Biochemist: How does an antibody grip helices where greasy side chains lie right beside charged ones? That is the problem on this Amphi-Trp domain-containing protein from Planctomycetota.

The target is: MTESRSHAVRLTFAEEADLEDERLRETVLAAAHGIAERTGVELERVSIDDRRLEINVKGPQILSLGLAAELRRNTDQWHRDGRGVPLWIAPDPPRDDPGSDDP

The starting Fv is: VH: QVQLVQSGAEVKKPGASVKVSCKASGYTFTDFAMNWVRQAPRQGLEWMGMINPRNGETRYAQKFKDRVTMTRDTSTSTVYMELSSLRSEDTAVYYCARNLFFVFGFFPDYWGQGTLVTVSS VL: DIVMTQTPLSLSVTPGQPASISCRSSESLLDSDGYSLLYWYLHKPGQPPQLLIYLASRRYSGVPDRFSGSGSGTDFTLKISRVEAEDVGVYYCMQSLEYPYTFGGGTKVEIK

Predicted complex (target, then binder):
């Protein structure tokens, strides 16, 4: 069996996001798990620390990027609809994936 | 390992229909959208449409919408593309291609081996 | 529809030499997250199209590092630092920002 690698992706919360609101944190984490369940992507870990969401996804890096992009769009729209302000700042530019050339 | 295995080559006369199948394995079938793309000798690649295998919803390119029907069977992890009222210009290799995410745009990562459909009078 | 224009239409390359393919879109391919929804495929006769580059610049798994993509918005480039015999085929750029998803006309790469 070919070993699956995991890839981390990070999103940074906008200053306007109130991370002391437990409901906000719970909603974001649940959304990540919901996307993983719908897509079949194996989500190894999702956590919030120092105003960043970190997502660790098993499999090719494109899966972590797609899950993160879908999460960001869905939750940002939800937060703007409810609070009128963004949830996220722009993601860091994509970097060369150490495993995308020759794993 | 992800595999998309398509049905075999077909020879059809103008005015007929063809139904091409694409059997998926190595992943959870309902978790990825499936695209159909064709390549004609002179026209290059053309996106025909897609199906969401979880709920059966489809989107078709305007060029094909009156002649194409895409369906799926979740019990066999198979999608189907049927193209009717065939013309000689429909001669092409038809591919199924898995899309990674529903909201991440068109991003196929795995393709079937292709099905040659020849339409000749 | 977003028109994708590739140049050149064909390249004849001495093995080991570089190749460069340009792709221009009629509209910006930036999505709301700042990604350019631009992809590069290689289509070899008798095989399905192979994904080389996604999001303008990211190499897919297993793609050799001699392939690189660059560009943003409307202007994109695929480079092959040293062309090998296995790189022969037709290269396509493709956009997935909006329906219908569209491909460039293709660039045929051949070995001299």
């Amino acid at each position: 069996m070919t070993e699956s690698r995991s890839h981390a992706v990070r999103l940074t919360f906008a200053e306007e996001a109130d991370l002391e609101d437990e409901r906000l944190r719970e909603t974001v984490l649940a959304a990540a798990h919901g996307i993983a369940e719908r897509t079949g992507v194996e989500l190894e870990r999702v956590s919030i620390d120092d105003r960043r969401l970190e997502i660790n996804v098993k499999g090719p890096q494109i899966l972590s990027l797609g899950l993160a992009a879908e999460l960001r769009r869905n939750t940002d729209q939800w937060h703007r609809d409810g609070r009128g302000v963004p949830l996220w700042i722009a993601p860091d530019p994509p970097r060369d994936d150490p495993g995308s050339d020759d794993p | 390992q992800v595999q998309l295995v398509q049905s075999g080559a077909e020879v059809k006369k103008p005015g007929a229909s063809v139904k091409v199948s694409c059997k998926a394995s190595g992943y959870t079938f309902t978790d990825f959208a499936m695209n159909w793309v064709r390549q004609a000798p002179r026209q290059g690649l053309e996106w025909m449409g897609m199906i969401n295998p979880r709920n059966g919803e489809t989107r078709y390119a305007q060029k094909f919408k009156d002649r194409v029907t895409m369906t799926r069977d979740t019990s066999t992890s198979t999608v189907y593309m049927e193209l009717s009222s065939l013309r000689s210009e429909d001669t092409a290799v038809y591919y199924c291609a898995r899309n990674l995410f529903f909201v991440f745009g068109f991003f196929p990562d795995y393709w079937g081996q292709g099905t040659l459909v020849t339409v000749s009078s | 529809d977003i028109v994708m224009t590739q140049t050149p239409l064909s390249l004849s390359v001495t093995p080991g030499q570089p190749a460069s393919i340009s792709c221009r879109s009629s509209e910006s391919l930036l999505d709301s997250d700042g990604y350019s929804l631009l992809y590069w495929y290689l289509h070899k006769p008798g095989q399905p199209p192979q994904l080389l580059i996604y999001l303008a610049s990211r190499r897919y798994s297993g793609v050799p590092d001699r392939f690189s993509g660059s560009g943003s918005g409307t202007d994109f480039t695929l480079k092959i630092s040293r062309v090998e015999a296995e790189d022969v085929g037709v290269y396509y750029c493709m956009q997935s920002l909006e329906y219908p998803y569209t491909f460039g006309g293709g660039t045929k790469v051949e070995i001299k």

Structural biologist: Every structure and effect on binding here is a computed best guess, not a measurement. Numbering is sequential along each chain; binder residues carry VH or VL, and the rest are the target's.

Biochemist: VH V103 rests against E70. Does VH V103G push affinity up or down?

Structural biologist: Down, by prediction, so the start remains the current lead. No reliable pose emerges; presumably glycine leaves nothing to lean on E70.

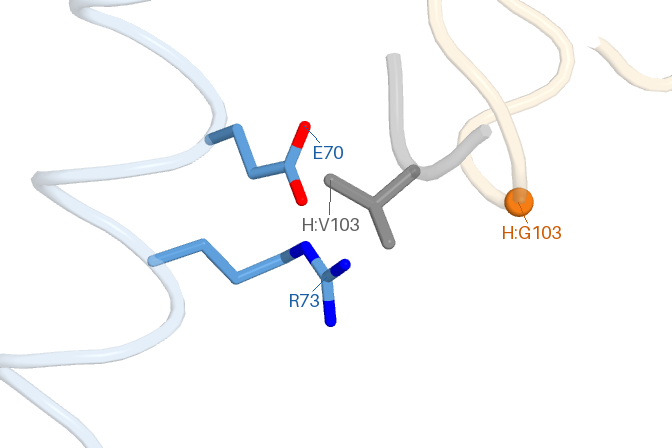
VH V103G near E70 and R73, with the old side chain gray, the new one orange and target residues blue. Only one of the repeated predictions is pictured each time, with dashes for its possible hydrogen bonds; the description keeps to bonds found in a majority of the models.

Biochemist: VH F102 only grazes E70. Suppose I say VH F102K impairs recognition. True?

Structural biologist: Not true; predicted recognition improves, and the change is kept. The pose shifts, and the lysine lies against R38 and E70 while its backbone hydrogen-bonds to E70 and R73. Elsewhere, VH L100 gains a backbone hydrogen bond to R38, VL Y54 bonds to D101, and VL R58 meets L65. Together these probably outweigh repulsion between the lysine and R38.

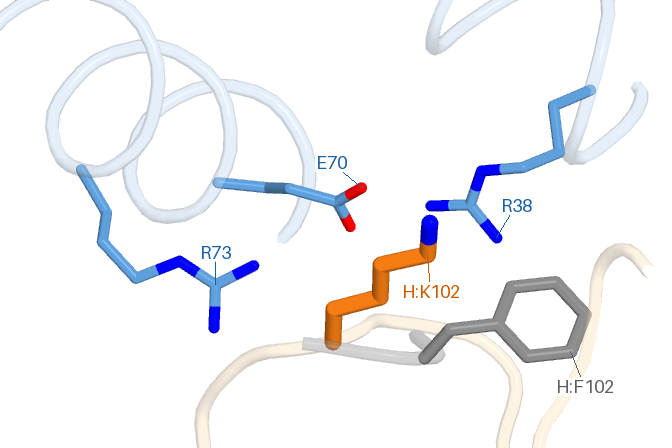
VH F102K beside R38, E70 and R73.

Biochemist: VH F101 nestles among T39, L63, G66 and L67, while VL Y60 skims I62 and D101. How does binding shift with VH F101S/VL Y60H?

Structural biologist: It is expected to weaken greatly, with no dependable pose. I suspect the lost phenyl ring, but this step cannot separate the changes.

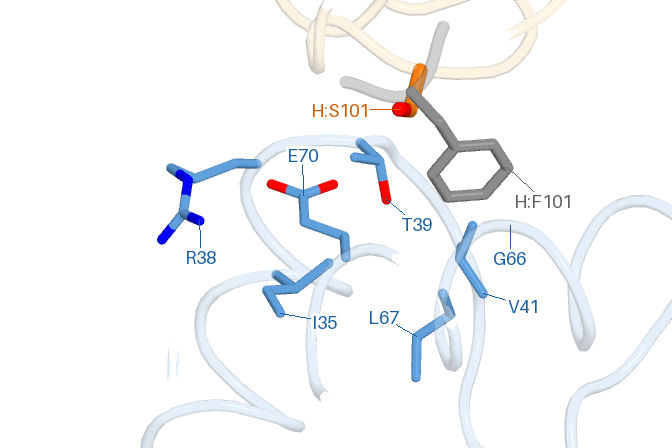
VH F101S among T39, G66, L67 and neighbours.

Biochemist: VH F32 touches T39. Which binds more tightly, VH F32Y or the current lead?

Structural biologist: The current lead, by a wide predicted margin. The variant cannot be placed with confidence; perhaps the added hydroxyl finds neither room nor a partner.

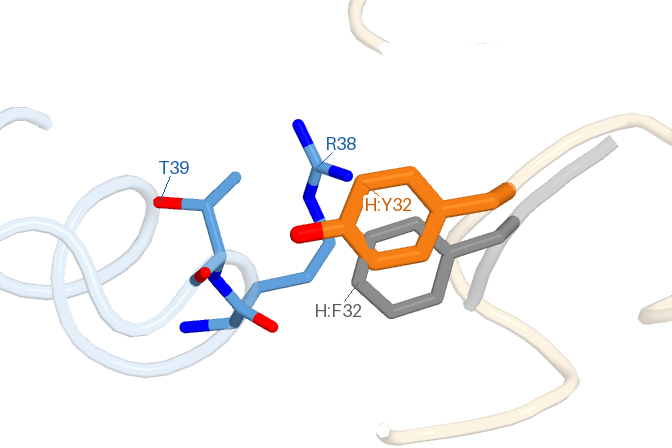
VH F32Y laid onto the earlier pose, with R38 and T39.

Biochemist: VL D33 forms a salt bridge with R72 and touches P91. Does VL D33Y tighten or loosen the modelled complex?

Structural biologist: It loosens it severely, leaving no convincing pose. Tyrosine has no negative charge to offer R72, which is the likely cost.

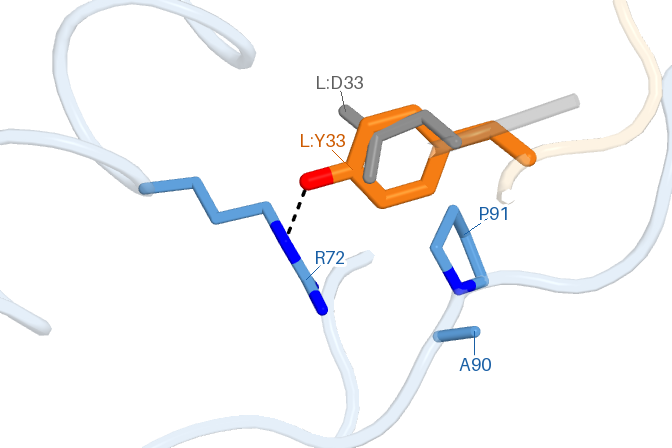
VL D33Y near R72, A90 and P91.

Biochemist: VH D31 lies against R38 and hydrogen-bonds to it through its own backbone. Does VH D31N move affinity up or down?

Structural biologist: Up, in the prediction, and it carries forward. Asparagine keeps those contacts and adds a hydrogen bond to the backbone of R38, plausibly because its amide can donate where aspartate cannot. VH V103 also reaches G66, though VH L100 loses its bond to R38.

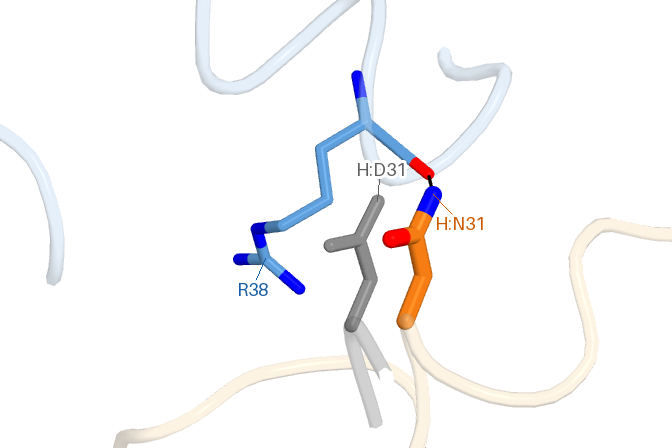
VH D31N beside R38.

Biochemist: VH F104 spans I62, L65, G66 and A69. VH F104L would impair recognition: true?

Structural biologist: True, predicted recognition suffers badly. Leucine retains only A69, and VH V103 leaves G66. In this lead, the ring's broad reach seems to matter.

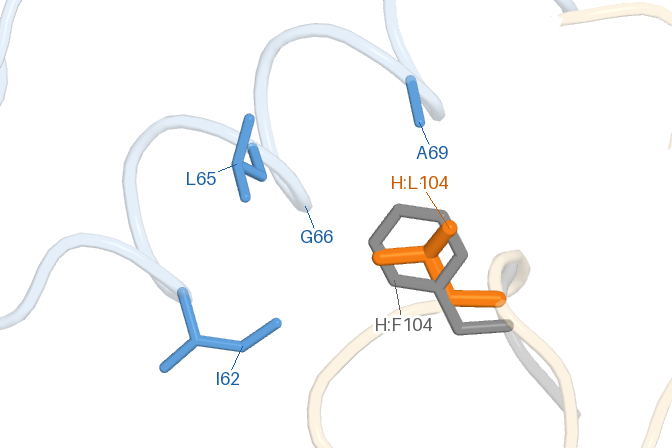
VH F104L with I62, L65, G66 and A69.

Biochemist: VH F101 now contacts V41 as well as T39, L63, G66 and L67. What would VH F101L do to binding?

Structural biologist: It is predicted to weaken sharply, and the pose is unresolved. Being hydrophobic apparently isn't enough; the ring's size and flatness may be needed over G66, which has no side chain.

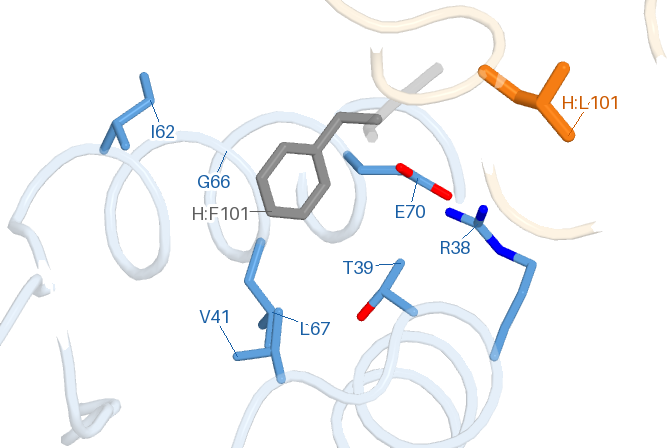
VH F101L laid onto the earlier pose, with T39, V41, G66 and L67.

Biochemist: VL G34 hardly reaches P94. Which holds more tightly, VL G34N or the current lead?

Structural biologist: Neither; they look about equivalent in the model, so glycine stays. Asparagine touches P93, to no evident benefit.

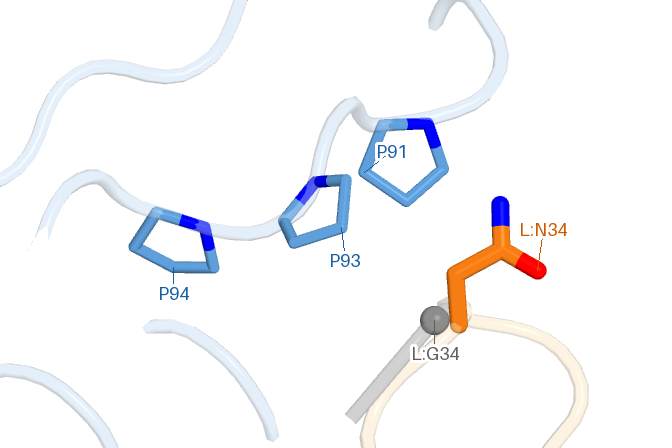
VL G34N near P91, P93 and P94.

Biochemist: VH F101 occupies its patch around G66, and VH K102 lies against R38 and E70, with a backbone bond to E70. Does VH F101I/K102F tighten or loosen the complex?

Structural biologist: The computed complex is far looser, without a trustworthy pose. Both changes could contribute, since one removes the ring and the other undoes a favorable step.

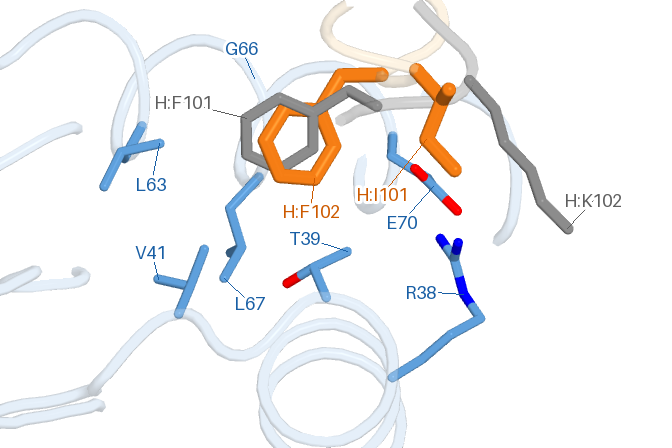
VH F101I/K102F among R38, T39, G66, L67 and E70.

Biochemist: VH F32 rests on T39; VL R58 hydrogen-bonds to Q61 and touches L65. Your opinion on VH F32I/VL R58G: affinity up or down?

Structural biologist: Up, as modelled, making this the current lead. Isoleucine keeps T39, while glycine merely brushes P98. VH L100 regains its R38 bond, VH F101 trades V41 for I35, and VL L55 meets I62; VH V103 loses G66, and VH F104 loses I62. Smaller side chains may let the interface resettle, but neither change can be credited alone.

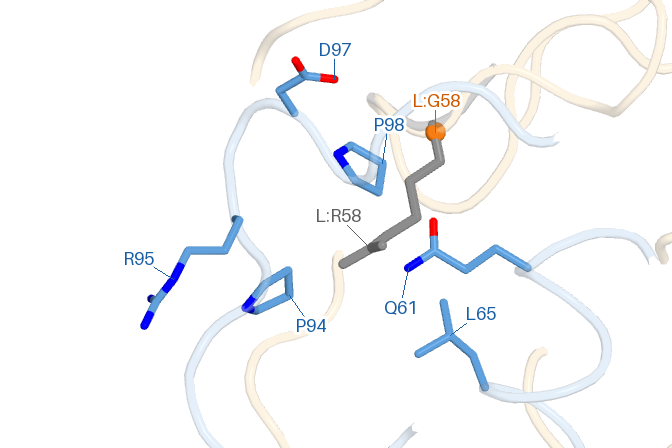
VL R58G with Q61, L65 and P98.

Biochemist: VL D33 still pairs with R72 and touches P91, and VL Y60 covers P60 and I62. Is it true that VL D33W/Y60L impairs recognition?

Structural biologist: True, according to the prediction. In a shifted pose, tryptophan contacts L11, A69 and R72 and bonds to the P91 backbone. Leucine scarcely reaches P60, and VL Y54 loses a hydrogen bond to Q61. The new contacts apparently cannot repay the lost salt bridge and tyrosine contacts.

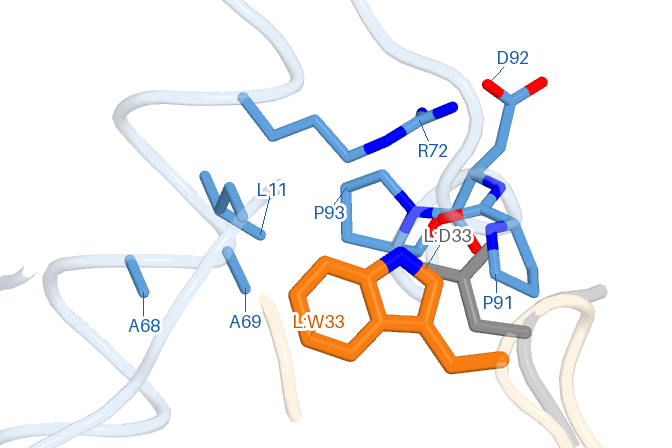
VL D33W near L11, A69, R72 and P91, with the old binder laid onto the new pose.

Biochemist: VH K102 lies along R38 and E70, its backbone bonded to E70 and R73, and VL Y35 sits on P94. How does binding respond to VH K102F/VL Y35D?

Structural biologist: It is expected to weaken substantially, and no clear pose appears. That fits the earlier preference for lysine, although taking a ring off P94 may also hurt.

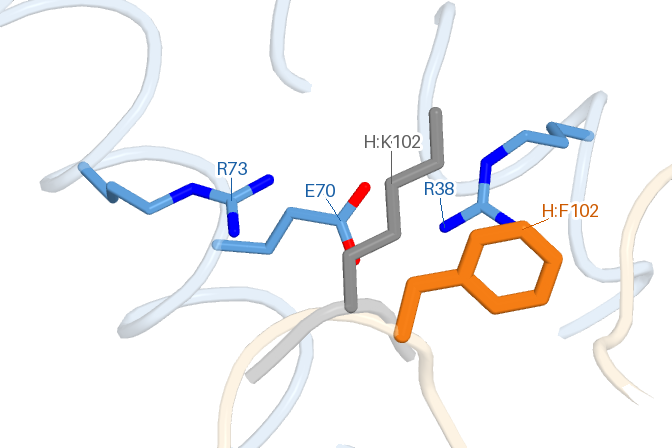
VH K102F laid onto the earlier pose, with R38, E70 and R73.

Biochemist: VH I32 contacts T39, while VL S57 just skirts R95, D96 and P98. Which binds more tightly, VH I32W/VL S57Y or the current lead?

Structural biologist: The prediction strongly favors the current lead. Tryptophan touches T39 and bonds to its backbone, tyrosine meets P98, and VH F101 regains V41. But VH L100 trades T39 for L63, and both it and VH N31 lose backbone bonds to R38. Added bulk at either position may disturb that bonding.

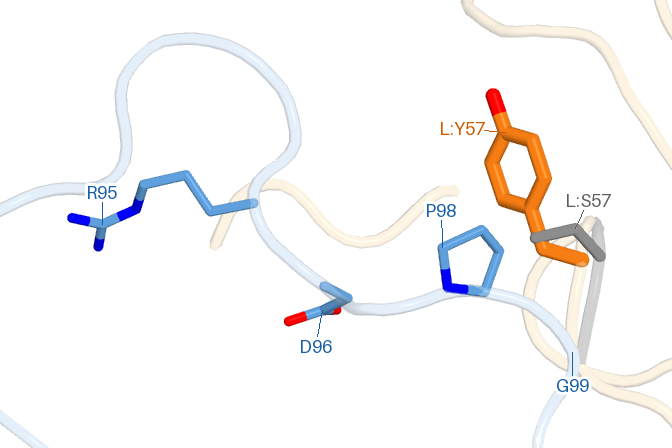
VL S57Y beside R95, D96, P98 and G99.

Biochemist: At that same T39 contact, does VH I32L tighten or loosen the complex?

Structural biologist: Neither; modelled binding is about unchanged, and isoleucine stays. Leucine also touches T39. VH F101 gains V41 and VH F104 gains I62, while VL Y60 loses P60. Either aliphatic shape seems to fit.

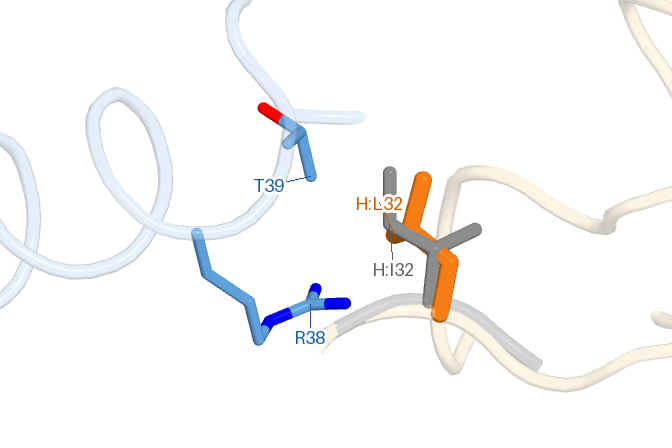
VH I32L near R38 and T39.

Biochemist: VH F104 now covers L65, G66 and A69. In this setting, does VH F104L send affinity up or down?

Structural biologist: Predicted affinity goes up, and the change is kept. Leucine holds both L65 and A69, where earlier it held only A69. Since VH F32I/VL R58G, I62 touches VL L55 and no longer the ring, which may make the ring dispensable.

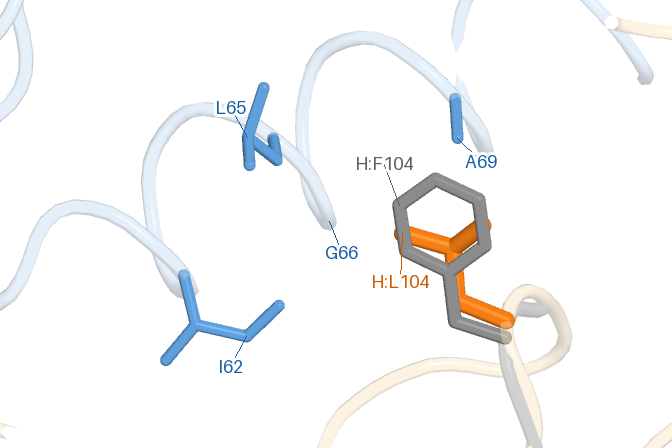
VH F104L beside I62, L65, G66 and A69.

Biochemist: With VH L104 on L65 and A69, suppose I say VH L104T impairs recognition. True?

Structural biologist: True, and the predicted loss is large. The pose shifts, and threonine makes no lasting contact, probably being too short and polar for this patch.

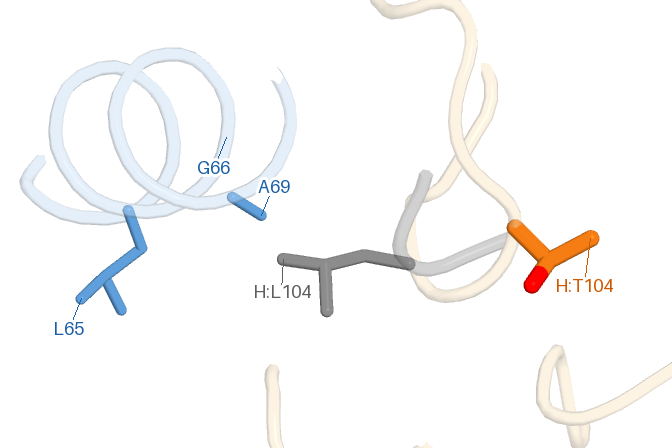
VH L104T near L65, G66 and A69.

Biochemist: Which design comes out best overall?

Structural biologist: The one carrying VH D31N/F32I/F102K/F104L and VL R58G. It is predicted to bind far better than the start, with a confidently modelled interface.

Its sequence is: VH: QVQLVQSGAEVKKPGASVKVSCKASGYTFTNIAMNWVRQAPRQGLEWMGMINPRNGETRYAQKFKDRVTMTRDTSTSTVYMELSSLRSEDTAVYYCARNLFKVLGFFPDYWGQGTLVTVSS VL: DIVMTQTPLSLSVTPGQPASISCRSSESLLDSDGYSLLYWYLHKPGQPPQLLIYLASGRYSGVPDRFSGSGSGTDFTLKISRVEAEDVGVYYCMQSLEYPYTFGGGTKVEIK

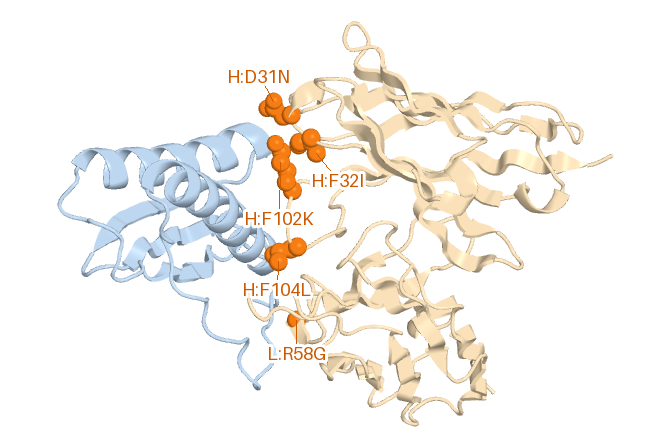
The whole final complex, target pale blue and binder pale orange, with side chains that differ from the start as orange spheres.

Biochemist: So what does this target want from a binder?

Structural biologist: The predictions favor a largely hydrophobic CDR-H3 laid across the helices. That means phenylalanine at VH 101 among I35, T39, L63, G66 and L67, valine at VH 103 against E70, and a sizeable nonpolar side chain at VH 104 over L65 and A69, leucine or phenylalanine depending on the surrounding design. VH F107 and VL Y54, L55 and Y60 cover I62.

Around that core, they favor lysine at VH 102 with its backbone bonded to E70 and R73, asparagine at VH 31 for the R38 backbone, isoleucine or leucine at VH 32 on T39, and aspartate at VL 33 opposite R72. They argue against losing the VH 101 ring, glycine at VH 103, threonine at VH 104, tyrosine and possibly tryptophan at VH 32, and trading the R72 salt bridge for aromatic bulk.